# Side-chain changes in a minibinder against a DUF309 protein

The target is a bacterial DUF309 domain-containing protein.

Target sequence: MVKRIFDDAAFRAGVKLFNHGDYFAAHEAWEELWLSASGDTRHFLQGLIQWAIALYHFQRGNLNGARKLFHSGDALLTPLAPAWQGVCVAALRQDMASFLAEVSHGGEHDPVANTPRHGESLRQKPMIRRAS

Starting binder sequence: MRARASARAIKTAAEFREFAEAAREAVERGSRDELRRVFEEYGLSVSEEDLEELIGSDPEDVYYFLLNVVFRPQ

In silico complex, binder last:
Amino acid sequence: MVKRIFDDAAFRAGVKLFNHGDYFAAHEAWEELWLSASGDTRHFLQGLIQWAIALYHFQRGNLNGARKLFHSGDALLTPLAPAWQGVCVAALRQDMASFLAEVSHGGEHDPVANTPRHGESLRQKPMIRRAS
Amino acid sequence: MRARASARAIKTAAEFREFAEAAREAVERGSRDELRRVFEEYGLSVSEEDLEELIGSDPEDVYYFLLNVVFRPQ
Repeated sequence: MVKRIFDDAAFRAGVKLFNHGDYFAAHEAWEELWLSASGDTRHFLQGLIQWAIALYHFQRGNLNGARKLFHSGDALLTPLAPAWQGVCVAALRQDMASFLAEVSHGGEHDPVANTPRHGESLRQKPMIRRAS
Repeated sequence: MRARASARAIKTAAEFREFAEAAREAVERGSRDELRRVFEEYGLSVSEEDLEELIGSDPEDVYYFLLNVVFRPQ
């Protein structure tokens, strides 16, 4: 095996940005790789970019945009689960689904019963992880 | 059934960006007919459901949705 996606510096820079919550910058870091990629690499980057922008929209309160881009990216990334080129796709997918499902009902005003101490939102932030 | 023969091919990132910019402009204008013609110019079929979804999208997002239409997983 001669190359893996983690060997690419732009990919790693985008992962660091994504995992730090800087989602628009993460997508920018991956964009040139995506535009010049083909096959499964293109679909993988496409899905990640769509999920980064989904989270960017979520931060801005555009829940419909976030959900649409989540589902679009999900269609691209699900065939690459559970892992692809050292990325744990299944874990990221579960993070995304849990994070967005937990807030998708929150469009209606929820009682304050469930977040007096934040912590949980930081713990639930989606993370791109290496597969073991 | 006869396929159209005059469509542009999308084979490079630059060609995709040209297509996407034309589509984005149609969405900014809210013109479903213009958007349909953009797909036709590039030899791409598009469902009425996809057109409706794109027209209702933020123009900023059109680029990202078009990848799902043009570069579907195979």

All structures and binding outcomes here are computed predictions, and none has been checked by experiment.

## Helix 4 and the C-terminal loop

Round 1 makes the change Arg72→Pro in the binder's C-terminal loop, where the arginine has no lasting contact with the target. Adding it should make little difference to predicted binding. The proline only grazes target His43, apparently too lightly to matter, and the starting design is retained.

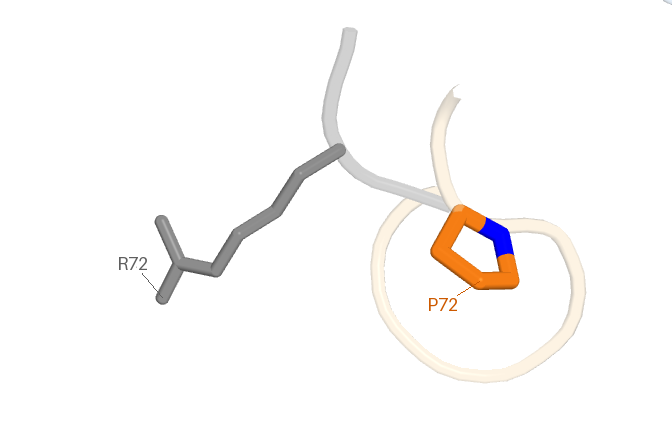
Arg72→Pro, with the old side chain gray and the new one orange; target residues, blue in close-ups, are too distant to appear here. Throughout, dashed lines are the polar contacts of just the one model drawn; some don't hold up in repeat predictions, and the text doesn't count them.

Round 2 pairs Tyr63→Ile with Tyr64→Lys in binder helix 4. Tyr63 only brushes target Glu31, whereas Tyr64 rests against target His27, Ile49 and Ile53 and has a backbone hydrogen bond with Gln50. We expect this variant to bind more weakly than the starting design. It cannot be placed reliably on the target. Putting a charge beside two isoleucines is a plausible cost, although the two changes are not separated.

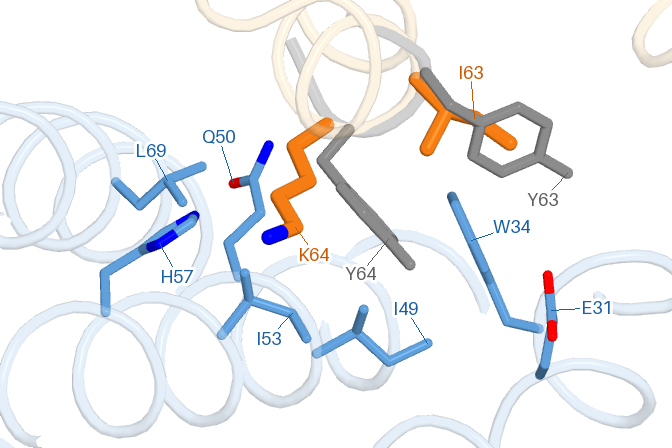
Tyr63→Ile and Tyr64→Lys overlaid on the earlier pose, near target Glu31, Ile49, Gln50 and Ile53.

Round 3 tries Phe65→Ser, removing a helix 4 ring that lies against target Lys68 and Leu69. The swap is predicted to leave a weaker binder. No dependable bound arrangement emerges, and serine is probably too small and polar to cover the leucine and the lysine's hydrocarbon stem.

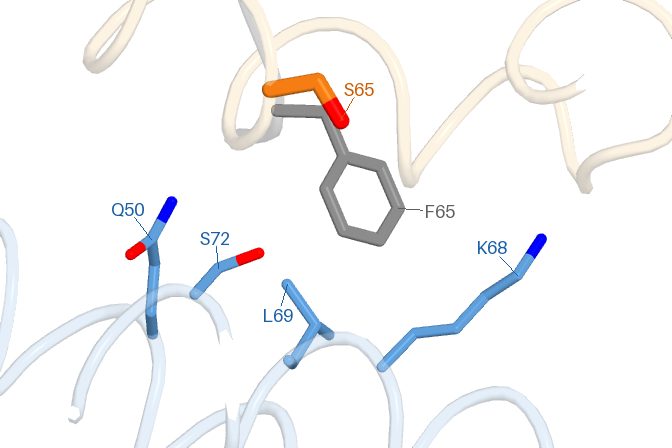
Phe65→Ser overlaid on the earlier pose, near target Gln50, Lys68, Leu69 and Ser72.

Round 4 introduces Pro73→Glu where the binder's loop leans on target Leu76. The predicted outcome is a loss of affinity. The variant's position is uncertain, but a flexible, charged side chain seems a poor substitute for a rigid nonpolar ring beside leucine.

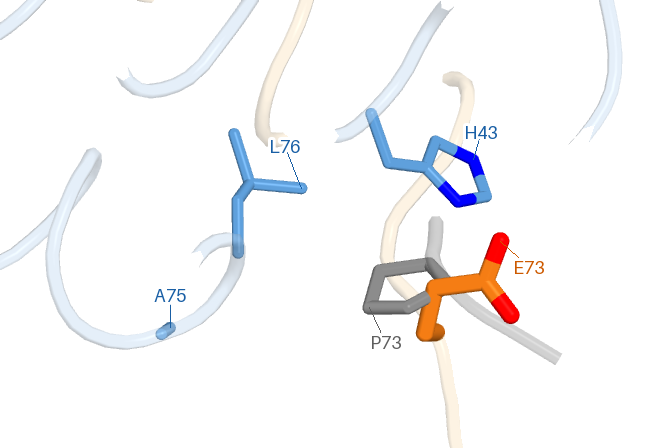
Pro73→Glu overlaid on the earlier pose, near target His43, Ala75 and Leu76.

Round 5 combines Asn68→Gln and Phe71→Tyr. Binder Asn68 hydrogen-bonds to target Gln46, Gln50 and Ser72, while the loop's Phe71 lies against target Arg42. The binder bearing both underperforms the starting design in the predictions. It has no well-defined placement. The longer glutamine may overshoot its polar partners, or the tyrosine hydroxyl may fit badly.

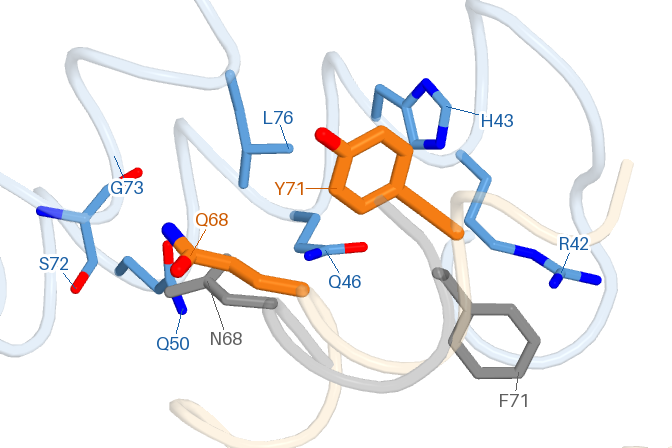
Asn68→Gln and Phe71→Tyr overlaid on the earlier pose, near target Arg42, Gln46, Gln50 and Ser72.

Round 6 makes Tyr64→Leu alone, replacing the ring that meets target His27, Ile49 and Ile53. Carrying it, the binder is expected to attach less firmly. Again no reliable complex results. Nonpolar character alone seems insufficient here, and leucine, like lysine, lacks a broad aromatic face. The starting design remains the best design so far.

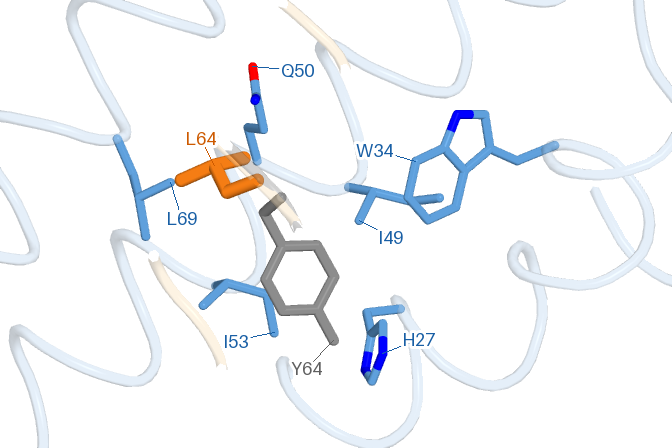
Tyr64→Leu overlaid on the earlier pose, near target His27, Ile49, Gln50 and Ile53.

Round 7 tests Leu67→Met in helix 4. The leucine sits against target Trp34 and Gln46, with a backbone hydrogen bond to the latter. Adding this change should make predicted binding much tighter. Methionine keeps those contacts and also reaches target Ile49, probably because its unbranched chain extends farther. Elsewhere, binder Ala13 now touches target Glu31, and binder Glu60 forms a salt bridge with target Arg60. Met67 is carried forward.

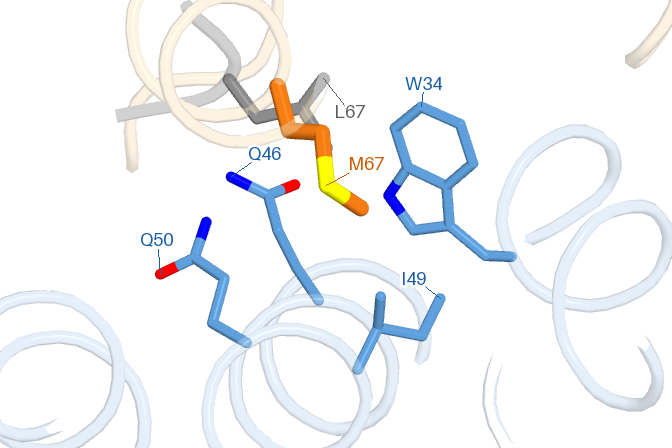
Leu67→Met beside target Trp34, Gln46, Ile49 and Gln50.

## Helix 1 and the flanks of helix 4

Round 8 makes Ala13→His and Phe16→Leu in binder helix 1. Ala13 touches target Glu31 and Glu32, with a backbone hydrogen bond to Glu32, and Phe16 covers target Trp34 and Leu35. For this variant, we expect much weaker binding than for the best design so far.

His13 hydrogen-bonds to target Glu32 and touches Leu35, while Leu16 keeps the phenylalanine's partners. Binder Tyr63 gains packing against target Glu31 and binder Tyr64 a hydrogen bond to target His27, but binder Pro73 leaves target Leu76. Altered bulk in helix 1 may shift the whole binder, though neither change can be singled out.

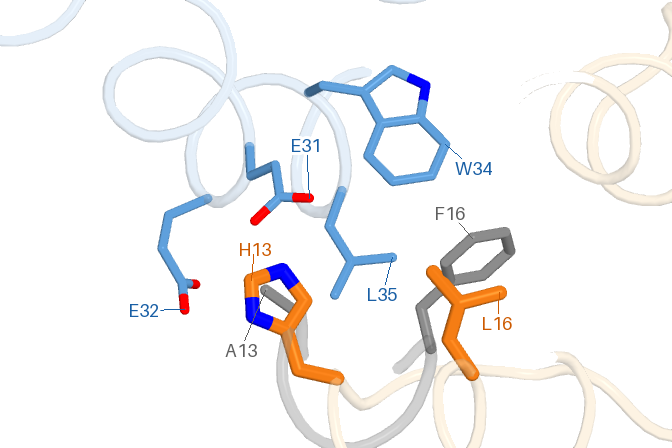
Ala13→His and Phe16→Leu beside target Glu31, Glu32, Trp34 and Leu35.

Round 9 tries Pro73→Gln, at a proline that now contacts both His43 and Leu76 of the target. Swapping it in leaves a far weaker binder in the predictions. Glutamine finds no stable partner, binder Glu60 loses its bridge to target Arg60, and binder Tyr64 parts from target Ile49. These distant losses suggest that the proline helps seat helix 4 as well as the loop.

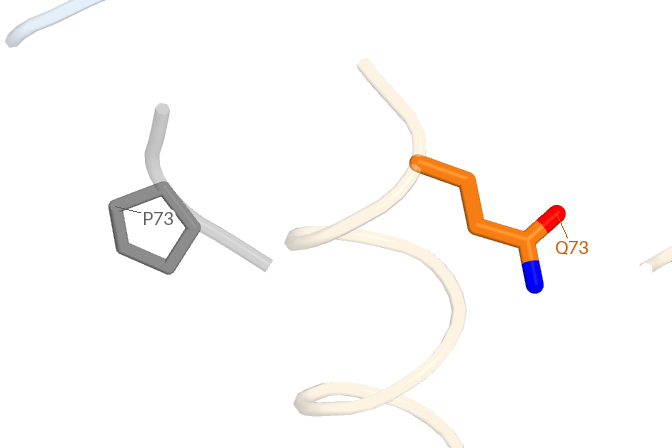
Pro73→Gln, with the old binder overlaid on the new pose and no target residue near enough to draw.

Round 10 places Ala13→Arg at the binder's contact with target Glu31 and Glu32. The computed result is a drop in affinity. Arginine forms a salt bridge with Glu31, and binder Arg17 gains one with target Glu28, yet the packing and backbone hydrogen bond with Glu32 disappear. The close approach that alanine allows may be worth more than exposed charge pairs.

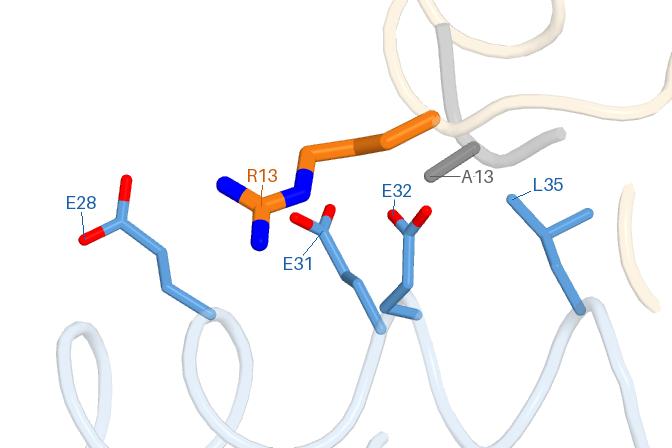
Ala13→Arg beside target Glu28, Glu31, Glu32 and Leu35.

Round 11 combines Glu60→Arg and Phe71→Gln. Binder Glu60 pairs with target Arg60, and binder Phe71 now lies against target Trp34, Leu35 and Arg42. The modelled binder bearing both falls far short of the best design so far. Its new arginine has no lasting contact, Gln71 touches only target Arg42 and His43, and binder Pro73 loses target Leu76. Charge repulsion and lost nonpolar packing could both contribute.

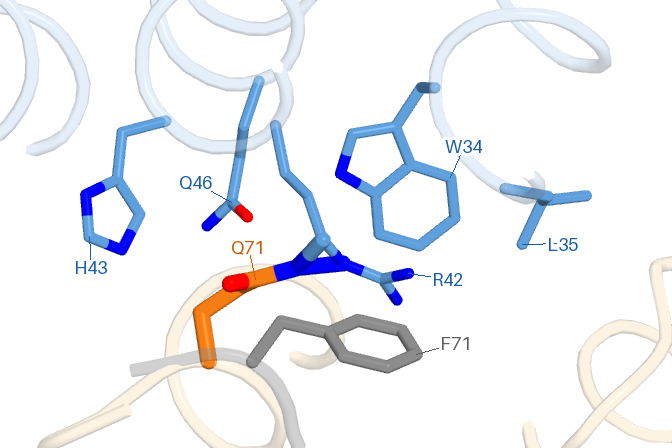
Phe71→Gln beside target Trp34, Leu35, Arg42 and His43.

Round 12 makes Ser57→Thr in the loop before helix 4, where serine has no consistent target contact. With threonine, the binder is predicted to attach more firmly. The new residue has no such contact either, but binder Glu60 gains packing against target His57. Any effect is presumably indirect, perhaps through a stiffer loop. Thr57 joins Met67 in the best design so far.

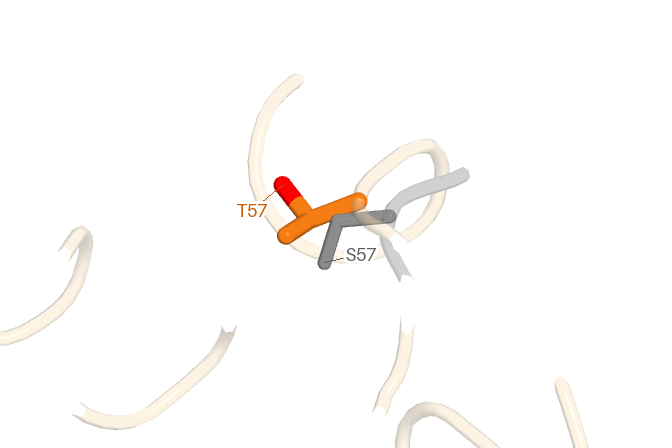
Ser57→Thr, with no target residue near enough to draw.

Round 13 tests Pro73→Leu at the contact with target His43 and Leu76. This change should weaken predicted binding. Although nonpolar, leucine holds neither partner, which suggests that proline's compact shape or its restraint on the backbone matters.

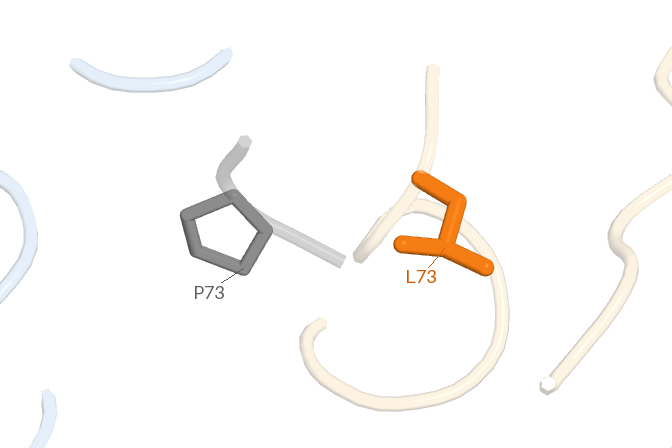
Pro73→Leu, with the old binder overlaid on the new pose and no target residue within drawing range.

## Contacts around target Glu31, Leu35 and Gln46

Round 14 pairs Ile10→Trp with Tyr63→Asn. Binder Ile10, in a loop, touches target Leu35, and binder Tyr63 now hydrogen-bonds to target Glu31. We expect the variant to bind far more weakly than the best design so far. Neither new residue keeps a stable contact. Asparagine is probably too short to reach the glutamate, but this round cannot apportion the loss.

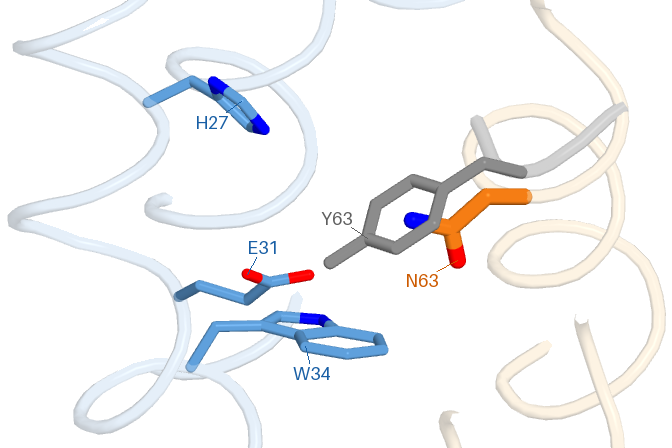
Tyr63→Asn beside target His27, Glu31 and Trp34.

Round 15 combines Arg17→Tyr and Pro73→Ile. Arg17, in binder helix 1, forms a salt bridge with target Glu31, while the proline meets target His43 and Leu76. Swapping in both is predicted to leave a much weaker binder. Tyr17 has no lasting partner, although Ile73 keeps the proline's contacts and binder Tyr64 gains a hydrogen bond to target His27. The missing salt bridge, a looser loop or both may be responsible.

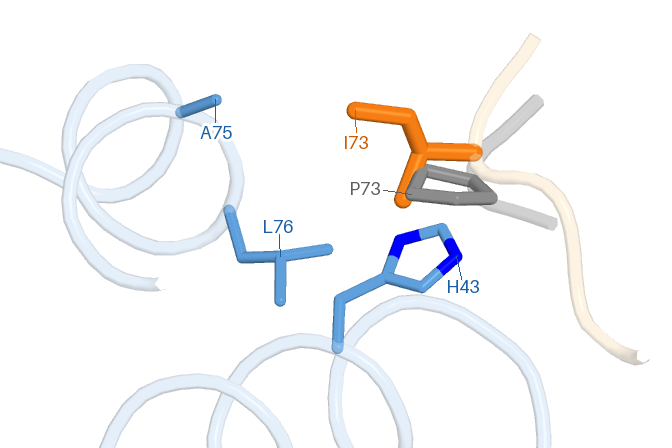
Pro73→Ile beside target His43, Ala75 and Leu76.

Round 16 joins Arg17→Tyr to Asn68→Leu, replacing the binder residues that bond with target Glu31 and with target Gln46, Gln50 and Ser72, respectively. The predicted outcome is a large loss of affinity. No trustworthy placement is found. Leucine's side chain cannot hydrogen-bond and tyrosine lacks arginine's charge, so either could be costly.

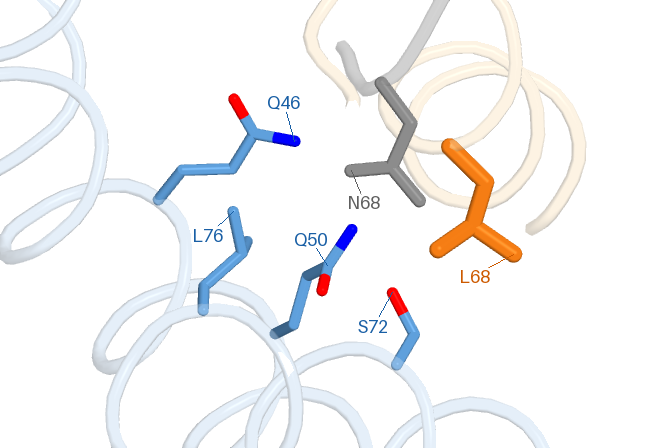
Asn68→Leu beside target Gln46, Gln50, Ser72 and Leu76.

Round 17 tries Met67→Ser, at the binder side chain that spans target Trp34, Gln46 and Ile49. The binder bearing it greatly underperforms the best design so far in the predictions. Serine still touches Trp34 and Gln46 and adds a hydrogen bond to Gln46, and binder Phe71 gains a backbone hydrogen bond with target His43. However, serine misses Ile49, as leucine does, supporting the inference that this position rewards nonpolar reach.

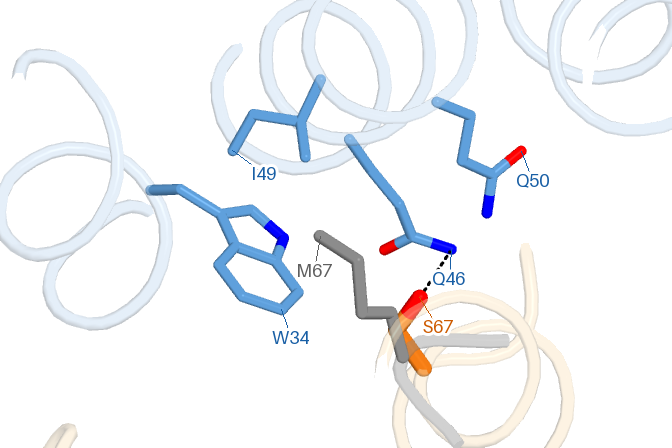
Met67→Ser beside target Trp34, Gln46, Ile49 and Gln50.

Round 18 combines Glu49→Ala in binder helix 3 with Arg72→Pro. The glutamate has no persistent target contact, and the arginine only grazes target His43. Carrying both, the binder is expected to attach more firmly. Pro72 makes a backbone hydrogen bond with His43, and binder Gln74 settles against the same residue. Binder Phe71 gains a backbone hydrogen bond with target Gln46, and binder Tyr64 a hydrogen bond to target His27.

Proline may hold the loop in a useful shape. It makes little difference alone in round 1, however, so the gain may involve Ala49 or the changes adopted since. Both changes are carried forward.

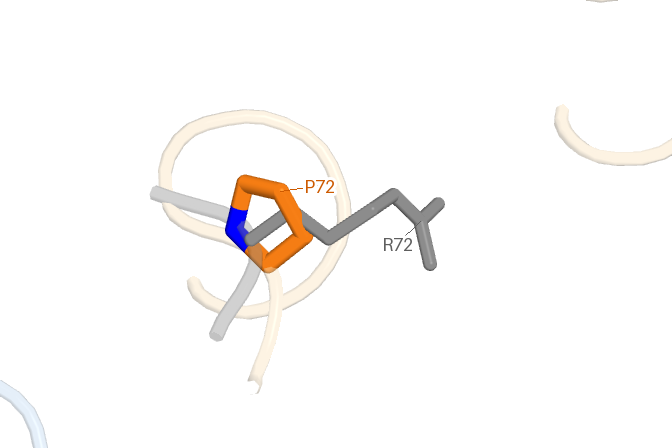
Arg72→Pro, with no target residue drawn.

Round 19 makes Ile10→Trp alone, at the binder loop's contact with target Leu35. Adding it should leave predicted binding about the same. Tryptophan touches the same leucine without gaining a partner, and Ile10 is retained. This points to Tyr63→Asn as the likelier cause of the loss in round 14, though the surrounding design differs.

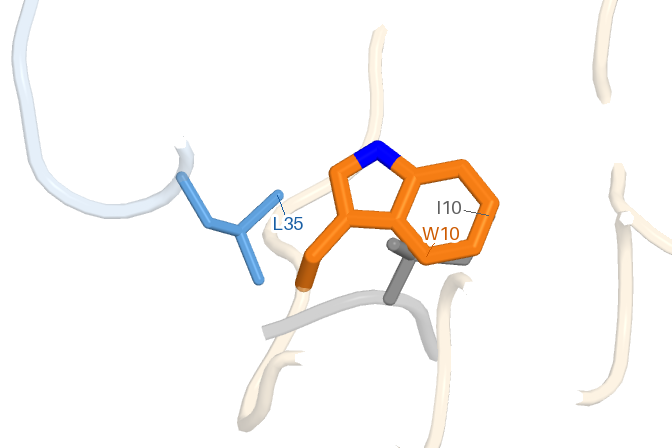
Ile10→Trp beside target Leu35.

## The whole interface

The best design overall comes from round 18 and carries Glu49→Ala, Ser57→Thr, Leu67→Met and Arg72→Pro. It is predicted to bind far better than the starting design, and its interface is modelled with confidence.

Final binder sequence: MRARASARAIKTAAEFREFAEAAREAVERGSRDELRRVFEEYGLSVSEADLEELIGTDPEDVYYFLMNVVFPPQ

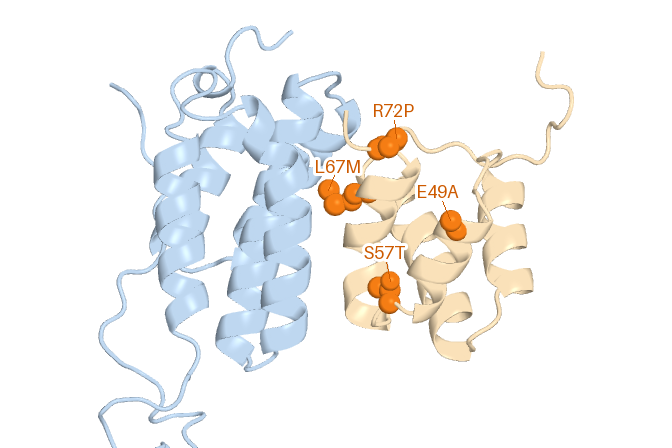
The final complex, with the target pale blue, the binder pale orange and side chains that differ from the start shown as orange spheres.

The predictions favor an interface built on binder helix 4. Position 64 suits an aromatic ring against target His27, Ile49 and Ile53, and position 65 a large nonpolar group over target Lys68 and Leu69. At position 67, a long, flexible methionine reaches from target Trp34 to Ile49. Polar partners surround this packing: binder Asn68 for target Gln46, Gln50 and Ser72, binder Glu60 for target Arg60, and binder Tyr63 and Arg17 for target Glu31. Support for these polar residues comes from paired changes, as does that for binder Phe16 and Phe71 over target Trp34 and Leu35.

At the binder's edges, the predictions favor a small residue at 13, threonine at 57, proline at 73, and proline at 72 together with alanine at 49. Position 10 accepts either isoleucine or tryptophan. They disfavor shrinking the nonpolar side chains of helix 4, enlarging Ala13, replacing Pro73, or giving up close packing for an extra hydrogen bond or salt bridge.